# A nanobody interface with a RelE/ParE family toxin

The target is a type II toxin-antitoxin system RelE/ParE family toxin from Rhodobacterales.

Target sequence: MAEWRLTAGSRADLRDIWAYSYDQWGEARASSYLSELEERFERLARLPFRDWGDIRPGLRSSRAERHVVFWQFDAEGVPAIAAILHERMNFLDHLKQRMGPTPE

Starting nanobody, numbered sequentially along the chain: QVQLQESGGGLVQPGGSLRLSCAASGSVRSISSTGWYRQAPGKQRELVAAIILPFLIIYADSVKGRFTISRDNAKNTVYLQMNSLKPEDTAVYYCTAILRGKTPTYWGQGTQVTVSS

Here is the predicted structure of the unmutated complex.
């Protein structure tokens, strides 16, 4: 059994990814790509990761196809996906915009 | 391989409701997305609603707030609840499915929905 969850932000990211892919390549390829992303979500706890603790304690990233998944364990130990950004994006700018400054 | 069988189409007055059903058989555990397309005479086929992964639901702007897509996993059936129907909704409605790891979209044979006074 694999568990993971989306946040409102990462759900919006997936919707944007699907819409872009749909416009470019049609439903079959867009859905296939999202299925590949979902398979990576199921394995986040076992995938190699990069530490982003300076942005938010516990924040990690893992590559998934042409995107990078930003995630952390929630209070129940479940991977919570905070953002899904295209590999060519400026991650620091986007993460700061979404996550805000760390309090104290 | 999957087979898709639509039902529930028909003739209805404006403002009325219909519920379309799409029963899936075959390799149903491999389905990664399902949905509904429609095609009116002289128009291009258009996406109406889709469930992509169990949690992502997409609707065409023209049907938002009036149509609801849902899935019953125990019956391998996808539903399209269509409320507040308008003459513009008249079309052949097609159920679709995409399997995990597969490229082609599987299509049902279609069911006619006619909204007329």

Every structure and every effect on binding described here is predicted by computation rather than measured.

## CDR2 and the loops beside it

The first design makes L53Q and F55Y in the binder's CDR2, where L53 rests against target E38 and the backbone of F55 hydrogen-bonds to target R11. Predicted binding is reduced. No reliable pose emerges, so the added polarity is only a possible cause.

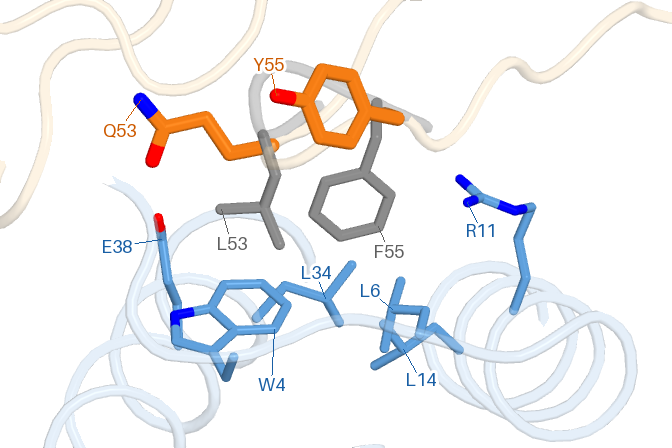
F55Y and L53Q near target W4, R11, L34 and E38, with old side chains gray, new ones orange and target residues blue. These views use one predicted model apiece and draw its polar contacts as dashes; the text goes by what most predictions agree on, which may be fewer bonds.

The next design combines S33T, I52A and L53Y. Binder S33, in CDR1, grazes target E27 and S31, while I52 packs against W18 and L34, and L53 against E38. The combination is predicted to diminish binding sharply. The pose is uncertain, but alanine plausibly leaves hydrophobic surface uncovered.

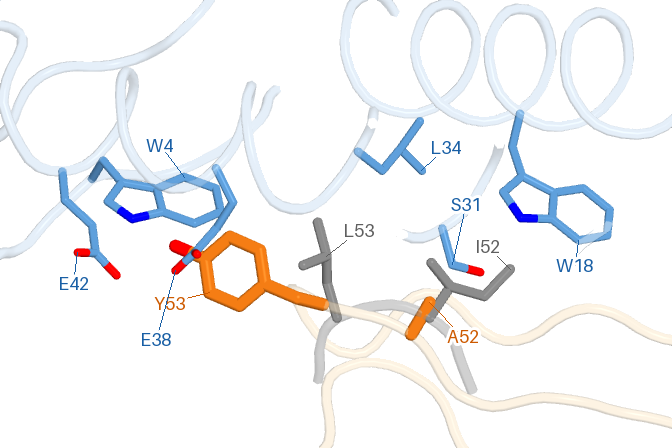
L53Y and I52A, laid onto the earlier pose, near target W18, L34 and E38.

T103N alters a CDR3 residue that just brushes target A28. Predicted binding is essentially unchanged, and the substitution is not kept. The asparagine finds no lasting partner, suggesting a peripheral position.

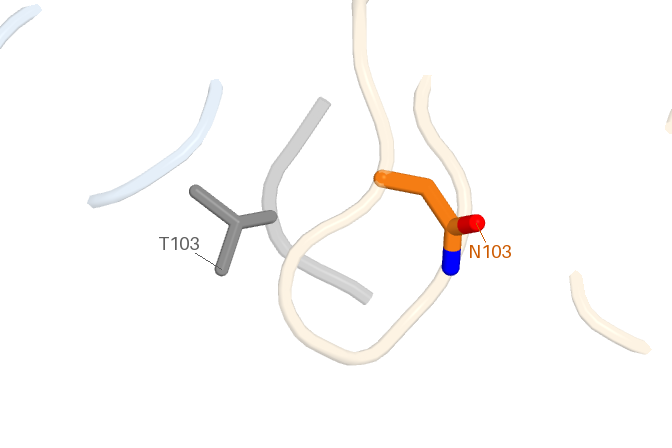
T103N, with no target residue close enough to be drawn.

S33Y and I52M replace the binder's serine beside target E27 and S31 and its isoleucine against W18 and L34. Predicted binding is reduced. The binder cannot be placed with confidence; tyrosine may crowd the interface, or methionine may fit less snugly.

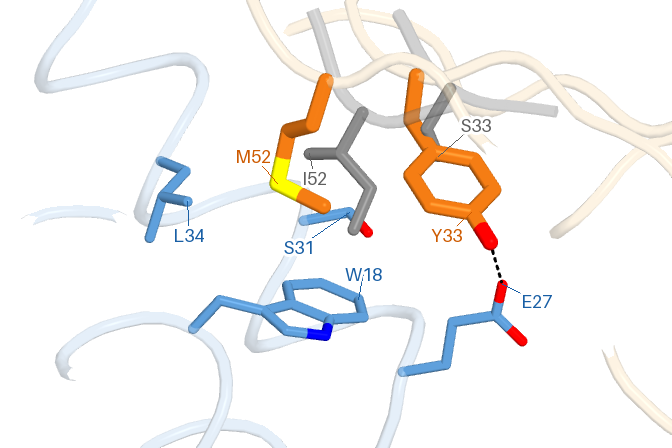
I52M and S33Y near target W18, E27, S31 and L34.

S33G and L53E revisit the binder's light contact with target E27 and S31 and its packing against E38. Predicted binding is greatly reduced. Repulsion between the new glutamate and E38 is plausible, though there is no dependable pose to confirm it.

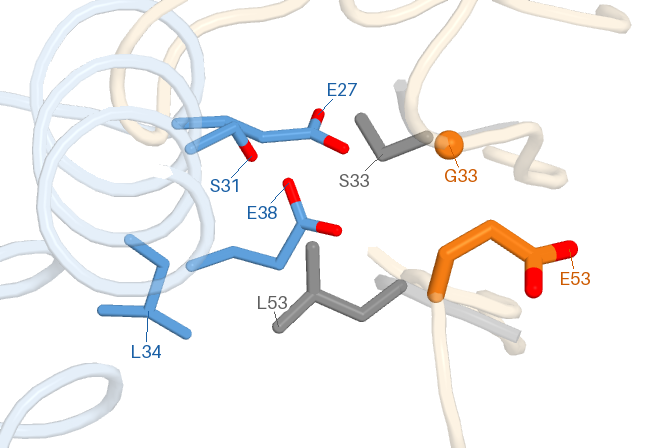
L53E and S33G, laid onto the earlier pose, near target E27, S31, L34 and E38.

L53G, F55L and L56W change the CDR2 residues that meet target E38, R11 and R15, respectively. Together they are predicted to diminish binding. The pose is unresolved, and this design cannot separate their effects.

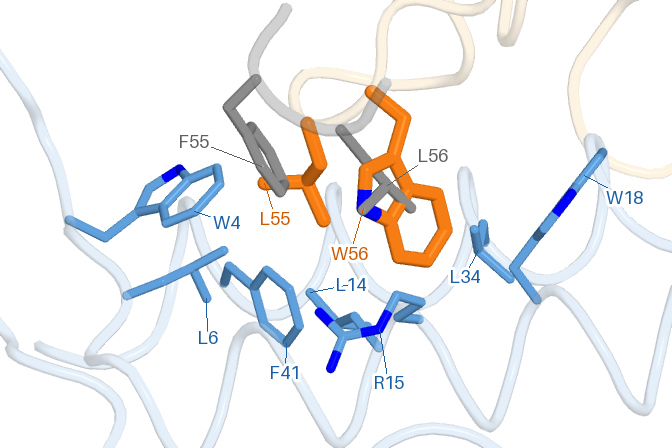
L56W and F55L near target W4, L14, R15, W18 and L34.

S33K and T105G pair the CDR1 position beside target E27 and S31 with a CDR3 threonine that skims A28. Predicted binding is reduced, again without a trustworthy pose. Lysine might seem suited to acidic E27, but nothing shows that the two pair up.

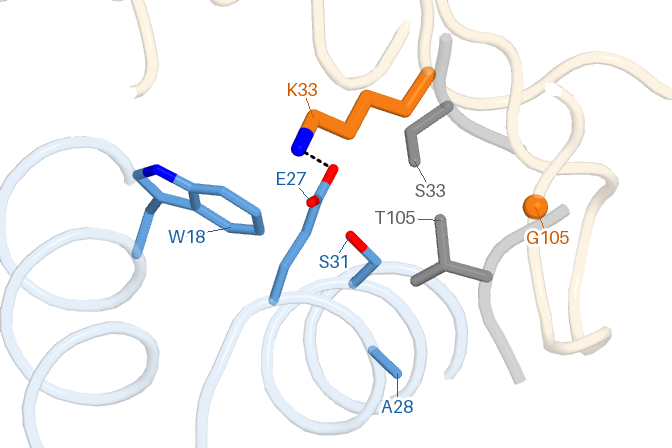
S33K and T105G near target W18, E27, A28 and S31.

In CDR3, T96N and T103D replace threonines that lightly touch target E27 and A28. Predicted binding stays about level, so the starting nanobody remains the best design so far. N96 stays marginal and D103 has no stable contact, while binder framework residue Y37 trades its hydrogen bond to target E27 for packing against Y22.

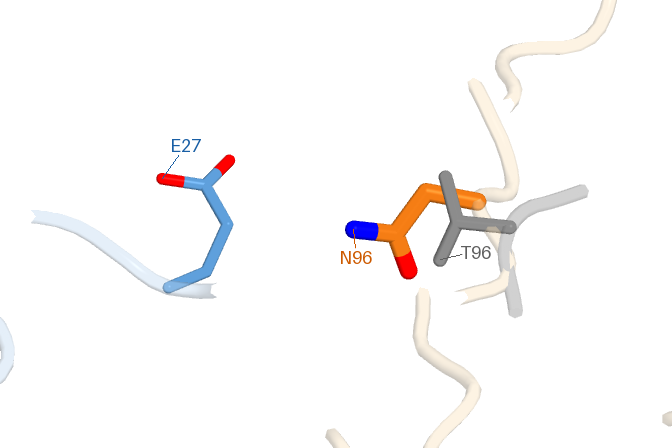
T96N beside target E27.

## The tip of CDR2

F55L now appears alone, at the binder position whose backbone bonds to target R11. It is predicted to boost binding and is carried forward. Leucine retains that bond and packs against target W4, L14, L34, E38 and F41. Its branched shape seems to enter a largely hydrophobic pocket that the flat ring does not engage. The earlier loss with F55L therefore probably stems from its companion substitutions.

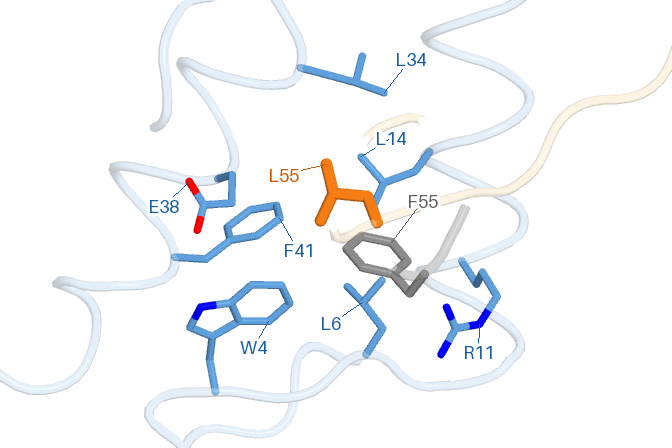
F55L among target W4, L6, R11, L14, L34, E38 and F41.

L55M replaces the binder's leucine in that pocket. Compared with the best design so far, predicted binding is reduced. Methionine loses the pocket contacts and only grazes target R11, suggesting that shape matters as well as hydrophobicity.

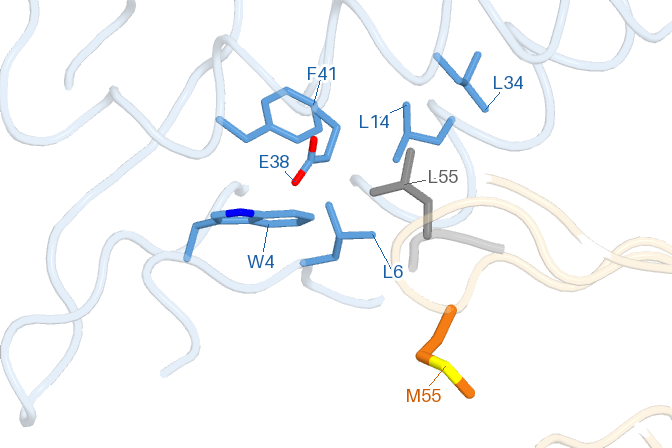
L55M near target W4, L14, L34, E38 and F41.

P54N removes a CDR2 proline lying against target W4 and E38, and P104R removes a CDR3 proline with no consistent contact. Predicted binding is improved, and both are kept. N54 only skims target E38 and R104 only skims A28, but binder L53 gains packing against L34 and S35, and L56 against L34. Losing a proline may let a loop settle closer, although neither substitution is tested alone.

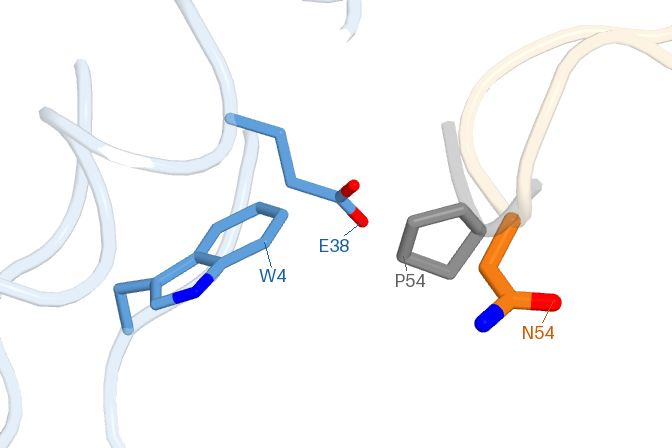
P54N near target W4 and E38.

L55V and I58L alter the binder's pocket leucine and an isoleucine resting on target W18. The pair is predicted to diminish binding severely. The pose shifts: V55 keeps the backbone bond to target R11 but loses the pocket, and binder Y37 loses hydrogen bonds to Y22 and E27. Since L58 still covers W18 and adds R15, the shorter reach of valine is the likelier cause.

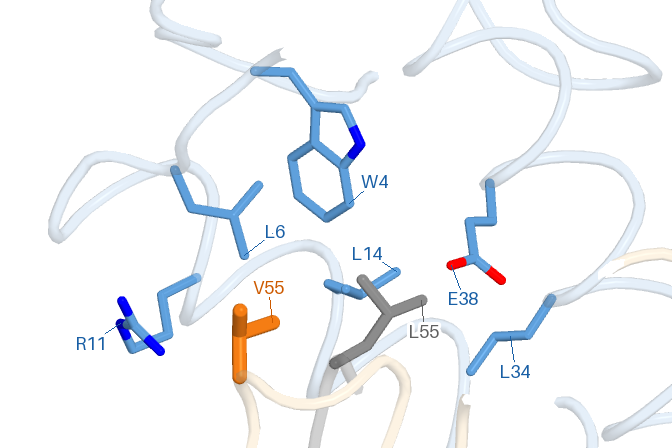
L55V near target W4, R11, L14, L34 and E38.

## CDR1 and CDR3 along the target helix

The following design makes S32I and T103N. In the best design so far, binder S32 has no persistent contact and T103 packs against target R29. Predicted binding is improved, and both substitutions stay. I32 lies across target S31, S32 and S35, N103 still meets R29, and binder R100 regains a salt bridge to E39. Isoleucine covering the small serines is the probable gain, since T103N was neutral earlier, albeit in a different background.

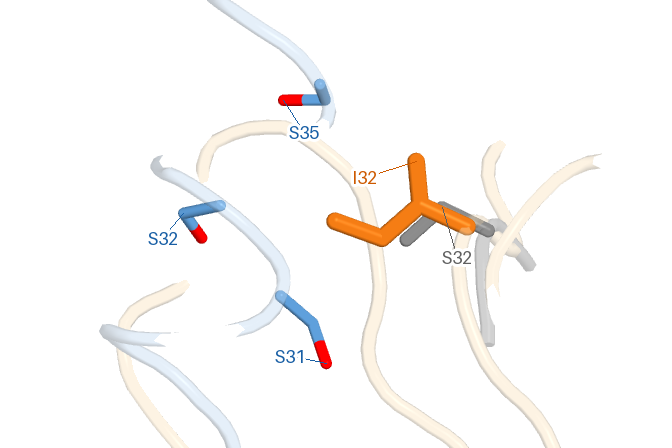
Binder S32I against target S31, S32 and S35.

S30R changes a CDR1 serine that has no regular partner on the target. Predicted binding is about the same, and the serine stays. Arginine finds no partner either, so its charge apparently goes unused.

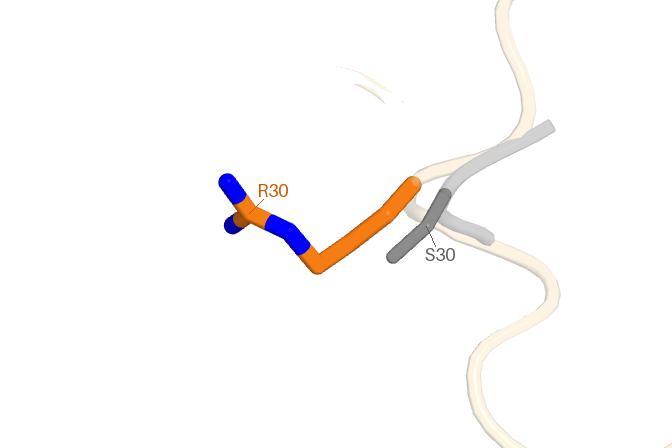
S30R, with no target residue close enough to be drawn.

L53G, I98V and T105V come together. Binder L53 packs against target S35 and E38, I98 against E27 and A28, and T105 lightly touches A28. The trio is predicted to boost binding and is adopted. V98 adds target S31 to its contacts, and V105 packs against E27. G53 hardly reaches E38, but neighboring N54 now hydrogen-bonds to it through both backbone and side chain. Glycine may free the loop to turn while the valines fit the helix closely, but the credit cannot be divided.

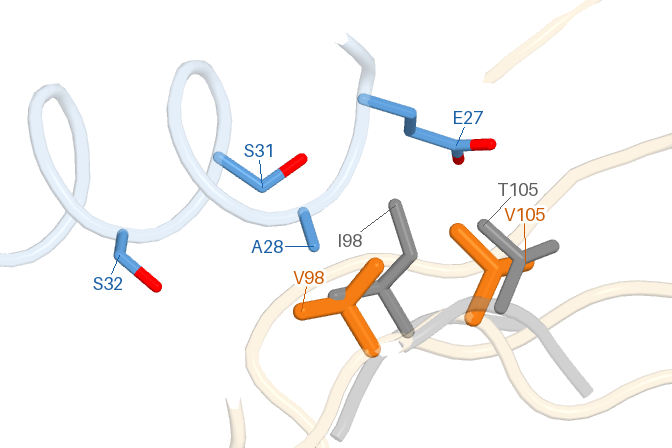
I98V and T105V near target E27, A28, S31 and S32.

## The CDR2 face and the CDR3 rim

I52F, L55E and T96H replace the binder's isoleucine on target W18 and L34, its pocket leucine, and a threonine at the edge of E27. Predicted binding is greatly reduced. F52 keeps both partners and adds target S31, and H96 hydrogen-bonds to E27. E55 makes a backbone bond to target E38, but loses the pocket and brings negative charge close to that glutamate, which probably outweighs the new contacts.

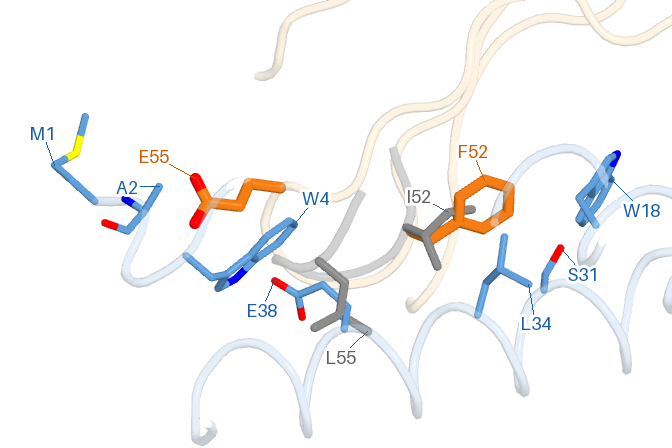
L55E and I52F, with the old binder laid onto the new pose, near target W4, W18, L34 and E38.

I58V and K102E alter the binder residue on target W18 and a CDR3 lysine that brushes target A28 and S32. Predicted binding is effectively unchanged, and neither is kept. V58 still covers W18, and E102 is as peripheral as the lysine, which may explain why reversing the charge matters so little.

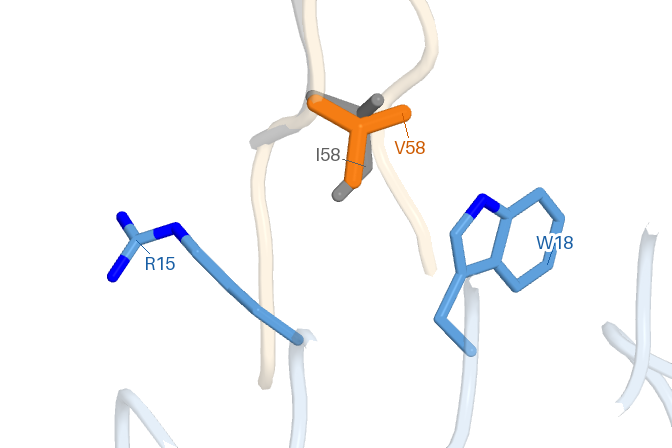
I58V near target R15 and W18.

R104N replaces a binder arginine in slight contact with target A28. Predicted binding holds steady, and the substitution is dropped. Asparagine makes the same faint contact, so positive charge seems unnecessary here.

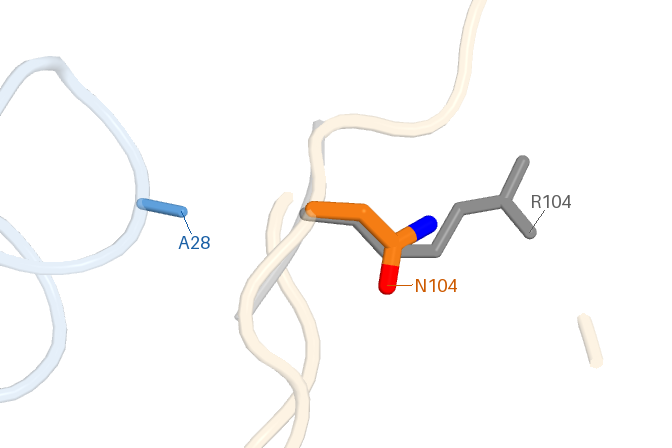
R104N beside target A28.

## What the target asks of a binder

The best design overall carries S32I, L53G, P54N, F55L, I98V, T103N, P104R and T105V. Its predicted binding is greatly improved over the start, and its interface is modelled with confidence.

Final sequence: QVQLQESGGGLVQPGGSLRLSCAASGSVRSIISTGWYRQAPGKQRELVAAIIGNLLIIYADSVKGRFTISRDNAKNTVYLQMNSLKPEDTAVYYCTAVLRGKNRVYWGQGTQVTVSS

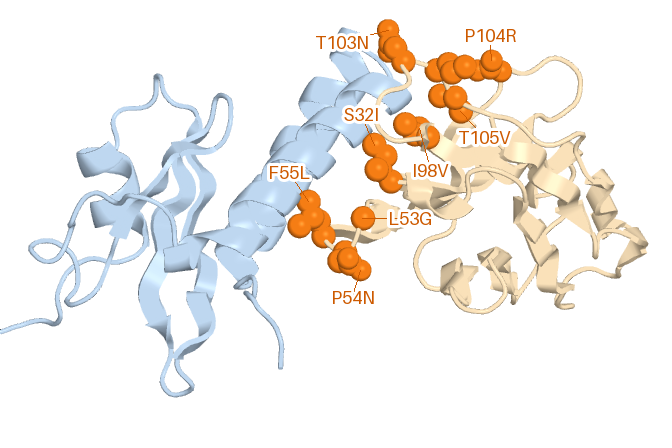
The final complex, with the target pale blue, the binder pale orange and side chains that differ from the start as orange spheres.

The predictions most clearly favor leucine at binder position 55, in the pocket formed by target W4, L14, L34, E38 and F41. Around it, binder L47, I52, L56 and I58 provide aliphatic cover for target L14, R15, W18, Y22 and L34. Along the helix from target E27 to S35, they favor branched nonpolar side chains at binder positions 32, 98 and 105, though these arrive only in combinations.

Polar contacts complete the modelled interface: binder S33 bonds to target S31, Y37 to Y22 and E27, N54 (beside G53) to E38, and R100 to E39. Binder positions 30 and 102 to 104 appear tolerant of the changes tried.

The predictions argue against aromatic, unbranched or shorter side chains at binder position 55, and against acidic ones at 53 or 55, near target E38. Every design that replaces binder S33 or I52 also has reduced predicted binding, so both are best retained, although neither is tested alone.